Interviewer: The target is human proteasome subunit beta type-2: MEYLIGIQGPDYVLVASDRVAASNIVQMKDDHDKMFKMSEKILLLCVGEAGDTVQFAEYIQKNVQLYKMRNGYELSPTAAANFTRRNLADCLRSRTPYHVNLLLAGYDEHEGPALYYMDYLAALAKAPFAAHGYGAFLTLSILDRYYTPTISRERAVELLRKCLEELQKRFILNLPTFSVRIIDKNGIHDLDNISFPKQGS

The starting minibinder is: GLAEILREMARVMPGLSERGRRMADRILIMLALEAIEEGDYRLAVQALQRVDYVYFLPLVIEVADAIPSPELAEQAEEIKERARRKIEEDRRRH

This is the structural model for those sequences.
Amino acid sequence: MEYLIGIQGPDYVLVASDRVAASNIVQMKDDHDKMFKMSEKILLLCVGEAGDTVQFAEYIQKNVQLYKMRNGYELSPTAAANFTRRNLADCLRSRTPYHVNLLLAGYDEHEGPALYYMDYLAALAKAPFAAHGYGAFLTLSILDRYYTPTISRERAVELLRKCLEELQKRFILNLPTFSVRIIDKNGIHDLDNISFPKQGS
Amino acid sequence: GLAEILREMARVMPGLSERGRRMADRILIMLALEAIEEGDYRLAVQALQRVDYVYFLPLVIEVADAIPSPELAEQAEEIKERARRKIEEDRRRH
């Protein structure tokens, strides 16, 4: 089971995903990076059925980019989230429904940071923090206890590391490495990966 | 395994916020689906029995209906009946 987490701060959004690479047998495209850049300040994190994740995420990405080309400005994070949910909901009634779970993270010049949770049922919720994966309930309990809306970037990274450490301790999750990015008014920035020793190899 | 995950969820769930409980309910459904794939139908029933958020109850009905165990048919039917009642009660309010 793949893992996604997002933490919204006062002027940024911090996101992380596992880097478990799809096997060569299932991989038509490299999807070990589960974060898809939608615009200069919007990331879509997408996990789920093999093949569905890339197909869905790239479809949304192309449409967000076409919107910018046609209109001369980028979709806001709120508009991108609603567009994404609408497309997922429409696909549920199609012959080829997508089984994907999503986080959409972004920064808007007027509205500030935003984090959206979305699942394959096309439920949509804006939240200060969110996660996908079996360990999400554990990490959510940690976030509920320690999160504040004014959390600094340094504290948020520390809290993220604590969440991922608890996943390793409590569950036999074979997720040794996590990609970490932060989004703010200046764009999307890569942070150092978070790594853990592998068990049982 | 899945049973260990469910035990940990049961321990944590009473302390969760409303948002946290909705997330836990979503994970319970995913756990039930995985349990069915592994043939652990009793664990699937245990997970589905814990789902409370009305938005997820139509899916709970579908998953319970997919449990192929004659031994658990009564429990699966009870899950579906409870879910239908809660959906109807919510519909009358809204």

Every structure and binding effect here is computed by prediction, not measured.

Is the binder variant Glu8Arg/Phe56Tyr/Leu59Phe worse at binding than the start?

Designer: No, they're predicted to be equally poor. Neither settles into a reliable position on the target, so there are no contacts to compare. The start remains the current lead.

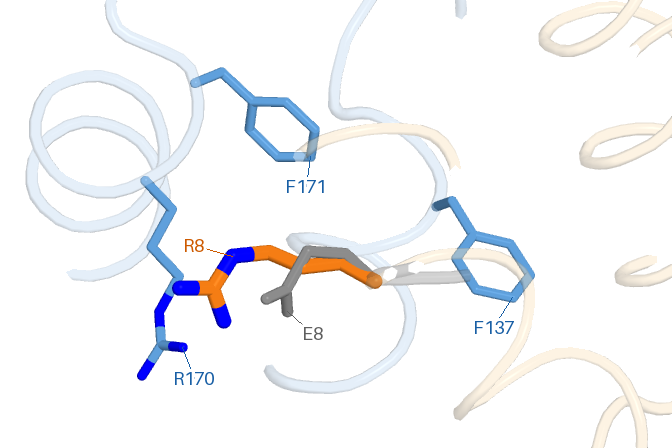
Glu8Arg with target Phe137, Arg170 and Phe171, showing the old side chain in gray, the new in orange and target residues in blue. Throughout, dashed lines are the polar contacts of just the one model drawn; a bond that most other predictions lack is treated as absent in the text.

Interviewer: How would you classify Glu8Tyr/Arg11Tyr/Leu31Met/Tyr55Val: enhancing, neutral or detrimental?

Designer: Neutral, in the prediction. Two charged residues on the binder's first helix become aromatic, but its placement is still uncertain and it fares as poorly as the start. Nothing carries forward.

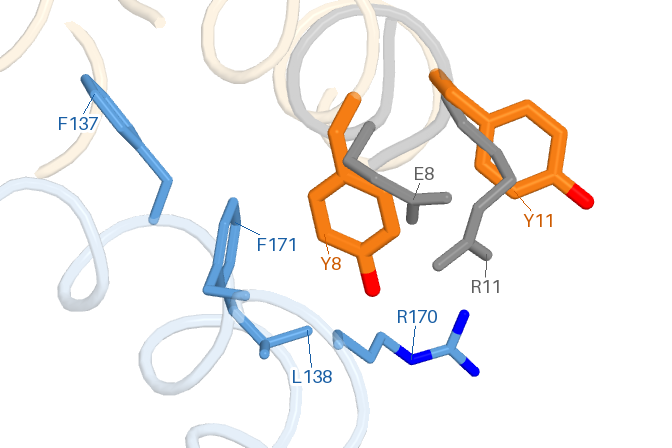
Glu8Tyr/Arg11Tyr with target Phe137, Leu138, Arg170 and Phe171.

Interviewer: Briefly, Gly20Ser/Ile29Val/Leu33Asp/Phe56Tyr and binding?

Designer: A large predicted improvement, making this the current lead. The binder now has a well-defined place on the target. Ser20, on its second helix, hydrogen-bonds to target Asp144 and rests against target Leu140. Tyr56, on its fourth helix, hydrogen-bonds to target Asp119 and lies against that residue and target Leu121.

Both mutations add a hydroxyl that can donate to a carboxylate, which plausibly helps fix the orientation. Binder Val29 and Asp33 make no consistent contact, but with all four changed together, none can take the credit alone.

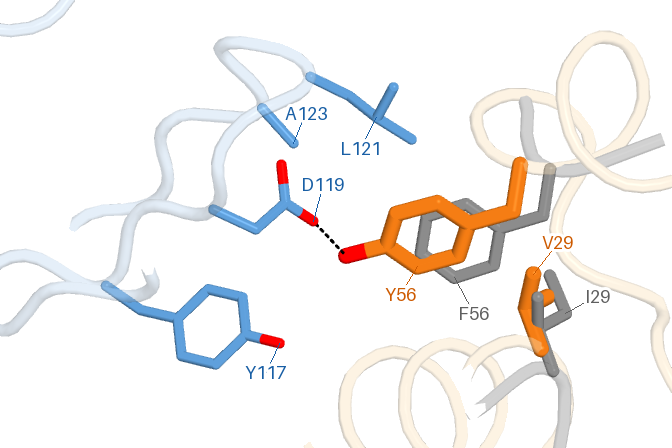
Phe56Tyr/Ile29Val with target Tyr117, Asp119, Leu121 and Ala123.

Interviewer: What does Leu2Asn/Leu16Asn/Met23Tyr/Ile27Val do to the interaction?

Designer: It's predicted to loosen it greatly, leaving no dependable binding position. In the current lead, Leu2 touches target Tyr134 and Leu16 touches target Ser141. Binder Met23 fits against target Tyr117, Ala130 and Leu140, and binder Ile27 against target Tyr134, Ala136 and Phe137. Making two nonpolar side chains polar while reshaping two others probably spoils the fit to this largely hydrophobic surface.

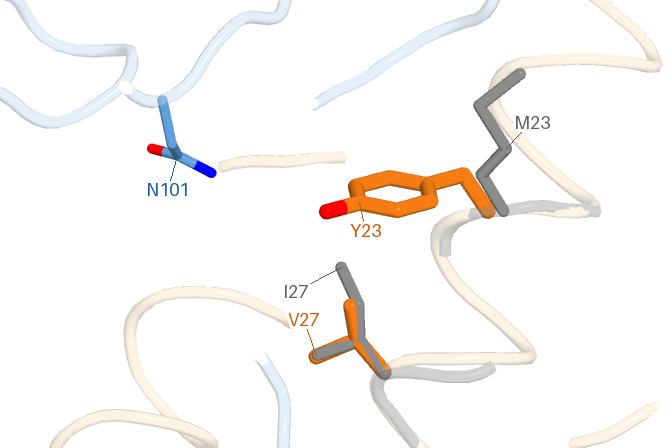
Met23Tyr/Ile27Val with target Asn101, the old binder overlaid on the new pose.

Interviewer: Where does Glu34Asp/Val45Ile/Leu59Phe land relative to the current lead?

Designer: Slightly above it in predicted binding, so all three mutations are kept. Binder Leu59 touches only target Leu121, whereas the larger Phe59 ring also reaches target Leu92. The shorter Asp34 keeps the hydrogen bond to target Tyr134 but gives up the packing, and binder position 45 stays out of contact. Binder Arg26 also gains a hydrogen bond to target Asn101. Wider nonpolar coverage may explain the small gain.

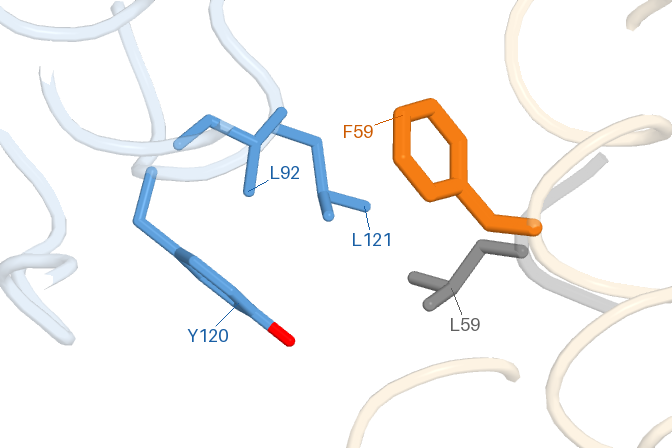
Leu59Phe with target Leu92, Tyr120 and Leu121.

Interviewer: Is Met9Leu/Val12Asn/Arg19Tyr worse at binding than the current lead?

Designer: Yes, it's predicted to be far worse, and the contacts don't readily explain it. Binder positions 9 and 12 still touch target Phe137, and Tyr19 gains a hydrogen bond to the backbone of target Phe129, though Ser20 slips off target Leu140. One possible cost is pressing a polar asparagine against the phenyl ring where valine sat.

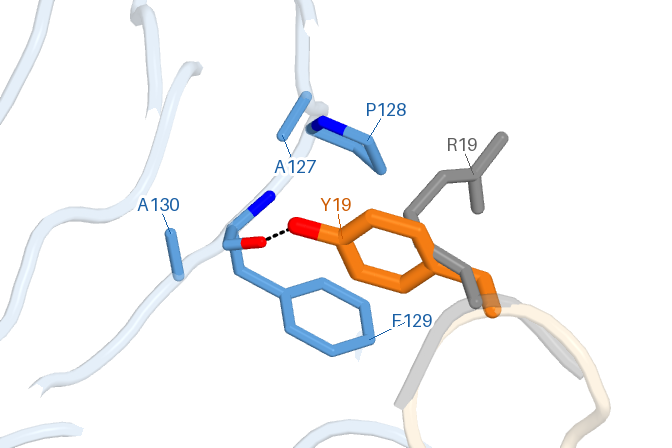
Arg19Tyr with target Ala127, Pro128, Phe129 and Ala130.

Interviewer: Is Ile5Gln/Met23Phe/Tyr55Trp/Phe59Val enhancing, neutral or detrimental?

Designer: Strongly detrimental to computed affinity. Binder Trp55 lacks the hydrogen bonds that tyrosine makes to the target backbone from Leu121 to Ala123, and the small Val59 no longer reaches target Leu92. Gln5 puts a polar group against target Tyr134 and Phe171, while Phe23 keeps methionine's partners and adds target Ala127. Binder Glu8 also loses its salt bridge to target Arg170. The damage may well be shared.

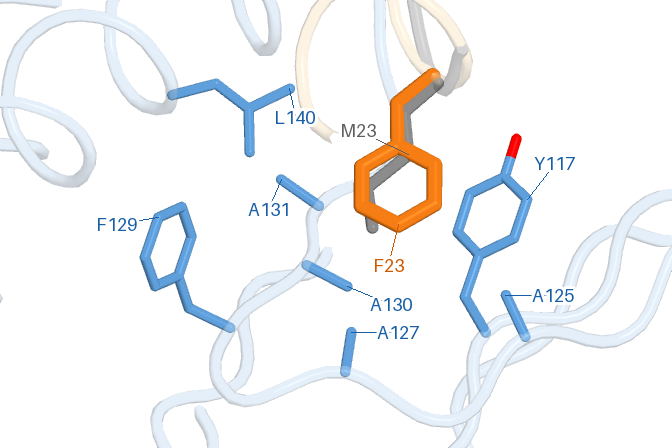
Met23Phe with target Tyr117, Ala127, Ala130 and Leu140.

Interviewer: In short, what about Glu8Leu/Ser20Tyr/Ile27Gln?

Designer: It sharply impairs predicted binding. Binder Leu8 cannot form the salt bridge to target Arg170, and the bulky Tyr20 bonds to the backbone of target Phe129 instead of to Asp144. Gln27 finds backbone hydrogen bonds but abandons isoleucine's packing against target Tyr134 and Phe137. Polar groups must shed water to form such bonds, so these may not repay what is lost.

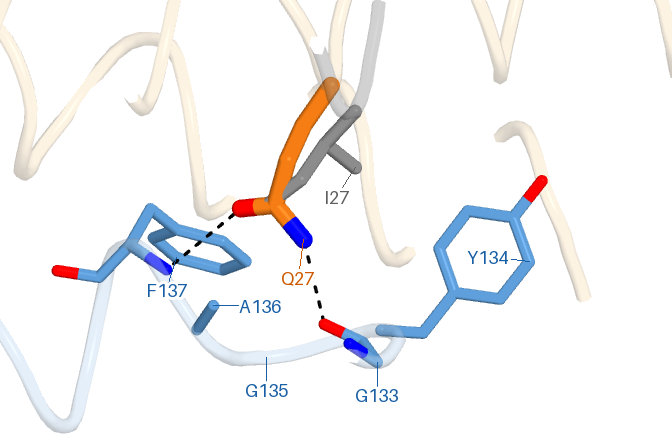
Ile27Gln with the target stretch from Gly133 to Phe137.

Interviewer: Tell me what Arg19Trp/Met23Ile/Ile27Met/Phe59Tyr does to the interaction.

Designer: It loosens the modelled interaction. Binder Trp19 spreads over target Tyr117, Ala125, Ala127 and Phe129, but Met27 loses target Tyr134, and Tyr59 exchanges contact with target Leu92 for a hydrogen bond to target Tyr120. Ile23 keeps the same neighbours with a branched shape. I'd infer that poorer nonpolar fit outweighs whatever the tryptophan adds.

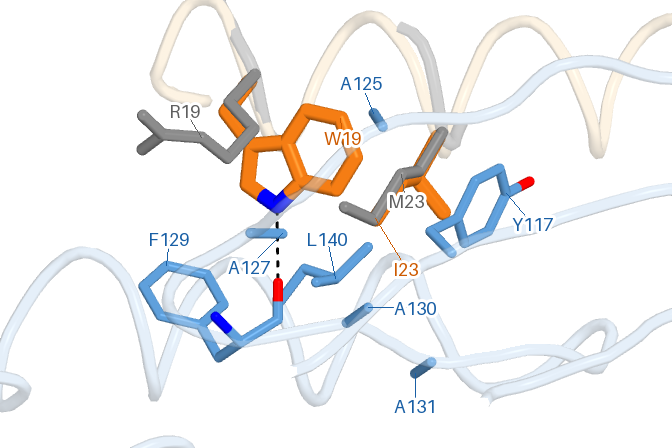
Met23Ile/Arg19Trp with target Tyr117, Ala125, Ala127, Phe129, Ala130 and Leu140.

Interviewer: Where does Leu2Trp/Ser17Tyr/Tyr55Val/Phe59Tyr stand against the current lead?

Designer: Far below it in the prediction, with no trustworthy placement. In the current lead, loop residue Ser17 holds target Asp144 through both backbone and side chain, an arrangement tyrosine may be too large to copy. The fourth helix also changes where it meets target Leu121, so the cause can't be pinned down.

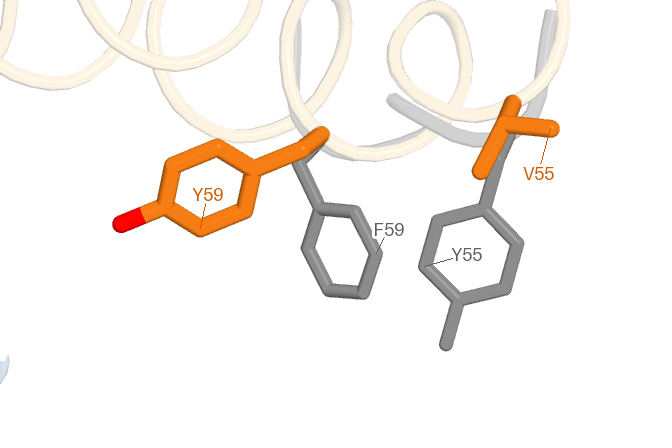
Tyr55Val/Phe59Tyr with the old binder overlaid on the new pose and no target residue near enough to draw.

Interviewer: Does Leu2Val/Ser17Arg/Arg26Val/Phe59Ala bind worse than the current lead?

Designer: Yes, it's expected to bind far worse, and its position is again unresolved. Binder Ser17 is replaced once more, valine cannot reproduce Arg26's polar links to target Asn101 and Asp119, and alanine removes the ring covering target Leu92 and Leu121. Several separate footholds probably weaken at once.

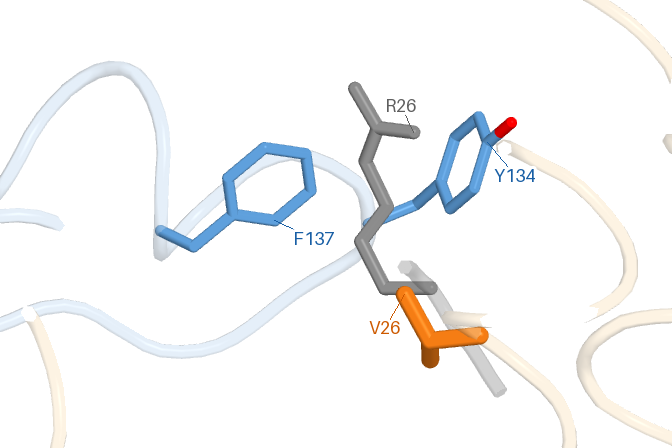
Arg26Val with target Tyr134 and Phe137, the old binder superimposed on the new pose.

Interviewer: How would you classify the effect of Met23Arg/Leu31Ile/Asp34Glu/Tyr55Pro on affinity?

Designer: Detrimental, as modelled. Binder Arg23 brings a charge beside target Tyr117 and Leu140 and loses target Ala130. Ile31 still meets target Tyr134, but Glu34 only grazes it, and Pro55 has no lasting contact. Binder Phe59 also comes off target Leu92. Charge in a nonpolar patch is a reasonable suspect, though it isn't tested alone.

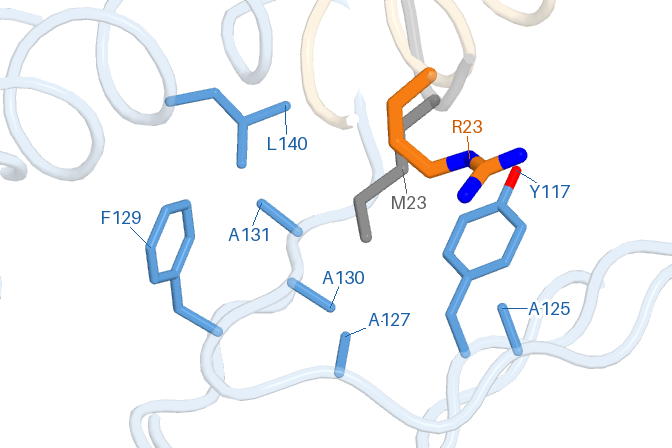
Met23Arg with target Tyr117, Phe129, Ala130 and Leu140.

Interviewer: Briefly, how does Leu2Gly/Ile5Tyr/Tyr55Arg affect binding?

Designer: It's predicted to impair it. Binder Gly2 loses target Tyr134, and Arg55 keeps only part of tyrosine's hold on the target strand, at Ala122 and Ala123. Tyr5 adds contact with target Phe137, but binder Arg26 loses its salt bridge and Ile27 separates from target Tyr134. Those indirect losses suggest the interface shifts unfavorably.

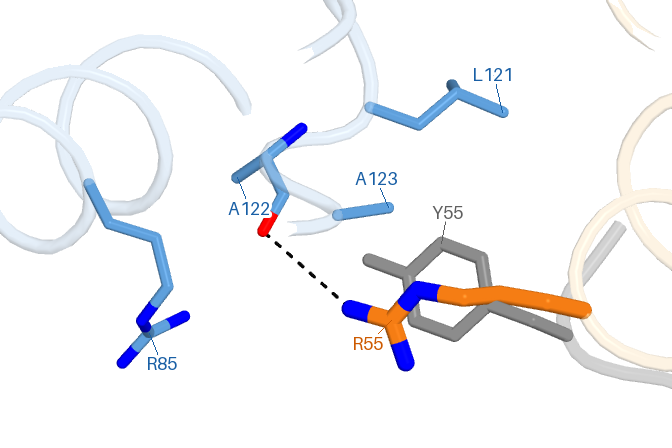
Tyr55Arg with target Arg85, Leu121, Ala122 and Ala123.

Interviewer: What happens to the interaction with Leu2Ile/Arg19Trp/Arg26Lys?

Designer: It's predicted to tighten, and this candidate becomes the current lead. Where binder Arg19 touches target Ala127 and Pro128, the broad Trp19 ring covers target Tyr117, Ala125, Ala127 and Phe129 and hydrogen-bonds to the Phe129 backbone. Lys26 gives up the salt bridge to target Asp119, but keeps the hydrogen bond to target Asn101 and adds others to Tyr117 and His132. Binder Ile2 falls out of contact, while Asp33 bonds to target Tyr120.

Both the ring and the lysine plausibly help. The same tryptophan appears in an earlier losing candidate, however, so it doesn't guarantee a gain.

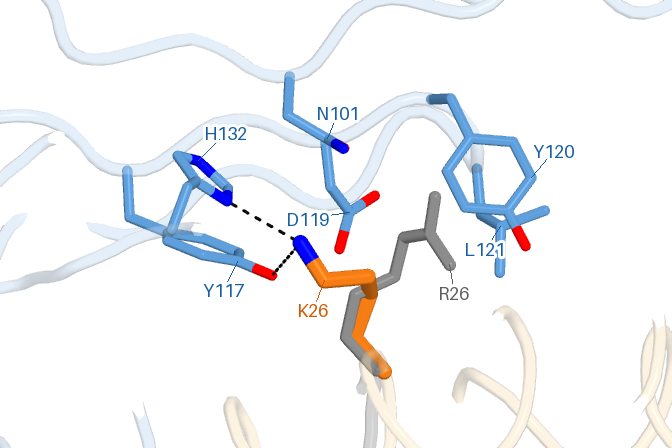
Arg26Lys with target Asn101, Tyr117, Asp119, Tyr120, Leu121 and His132.

Interviewer: Where does Trp19Pro/Met30Gln/Leu31Ile/Tyr55Pro land?

Designer: About on par in predicted binding, so the current lead stays. Both prolines lose the target contacts of the rings they replace, and Ile31 only brushes target Tyr134. Binder Gln30 leaves that tyrosine but hydrogen-bonds to target Asn101 and Tyr120, which might compensate. Still, proline usually disrupts helices, and the contacts don't really explain this tolerance.

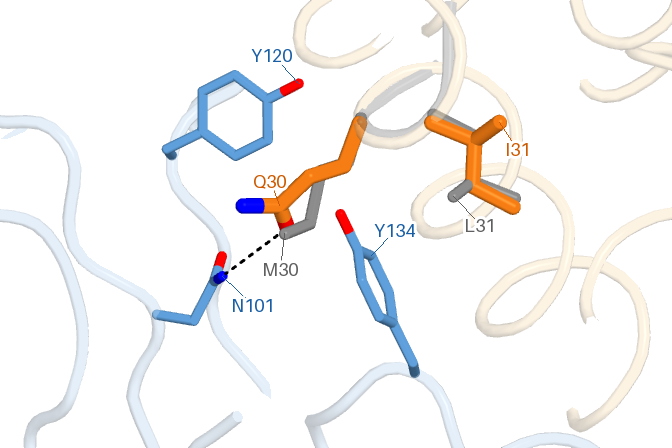
Met30Gln/Leu31Ile with target Asn101, Tyr120 and Tyr134.

Interviewer: Is Glu8Arg/Trp19Arg/Lys26Ser/Tyr55Arg worse at binding than the current lead?

Designer: No, they're predicted to be comparable, and the current lead is unchanged. Binder Arg8 and Arg55 sit near like charges, target Arg170 and Arg85 respectively, yet both hydrogen-bond to the target backbone. Arg19 returns to its smaller footprint, and Ser26 bonds to target Tyr117 and Asp119. Binder Ser20 also regains target Leu140. These alternative contacts may offset the losses.

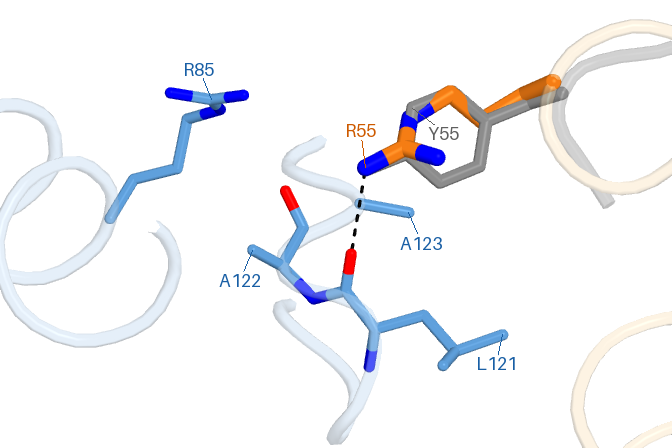
Tyr55Arg alongside target Arg85 and Leu121 to Ala123.

Interviewer: Would you call Met9Tyr/Trp19Val/Phe59Leu enhancing, neutral or detrimental?

Designer: Detrimental, by a large predicted margin. Binder Val19 makes no stable contact, Leu59 moves from target Leu92 and Leu121 to Tyr120, and Tyr9 stays on target Phe137. Binder Glu8 loses its salt bridge and Lys26 its packing. Since another candidate tolerates losing the tryptophan, the changes at binder positions 9 and 59 are likelier causes, though neither is isolated.

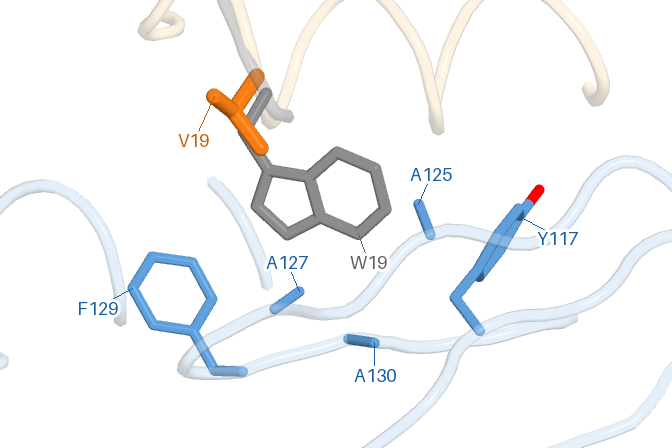
Trp19Val with target Tyr117, Ala125, Ala127, Phe129 and Ala130.

Interviewer: Which candidate ranks best overall?

Designer: The one combining Gly20Ser/Ile29Val/Leu33Asp/Phe56Tyr, Glu34Asp/Val45Ile/Leu59Phe and Leu2Ile/Arg19Trp/Arg26Lys. It has a confidently modelled interface and is predicted to bind far better than the start.

Its sequence is: GIAEILREMARVMPGLSEWSRRMADKILVMLADDAIEEGDYRLAIQALQRVDYVYYLPFVIEVADAIPSPELAEQAEEIKERARRKIEEDRRRH

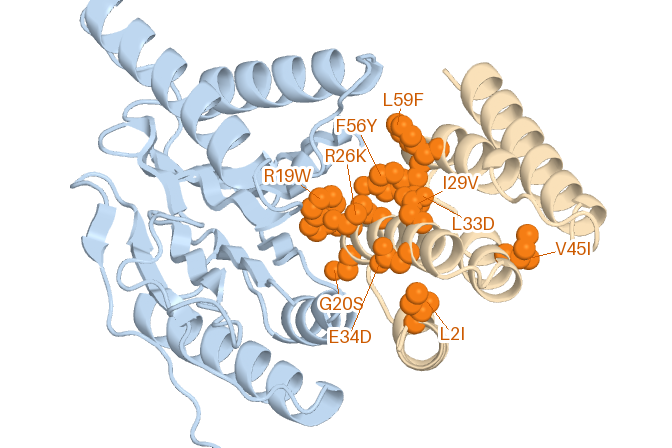
The whole final complex, with the target pale blue, the binder pale orange and side chains that differ from the start as orange spheres.

Interviewer: What does this target want from a binder?

Designer: The predictions favor well-fitted nonpolar side chains flanked by hydrogen bonds, although mutations always come in groups, so each position's role is inferred. On the binder, that means Met23 against target Tyr117, Ala130 and Leu140; Ile5, Met9, Val12 and Ile27 around target Tyr134, Phe137 and Phe171; and Phe59 spanning target Leu92 and Leu121. For polar contacts, they favor small serines at binder positions 17 and 20 facing target Asp144, Tyr56 facing target Asp119, Asp34 facing target Tyr134, and a hydrogen-bond donor at position 26.

Binder Glu8, Trp19 and Tyr55 all contact the target in the best candidate, but are replaceable in some combinations. The predictions argue against bulky replacements for the serines, polar or charged groups at the nonpolar positions, reshaping positions 23 and 27, and shrinking Phe59. Extra contacts alone are a poor guide, since several candidates gain them and still have weaker predicted binding.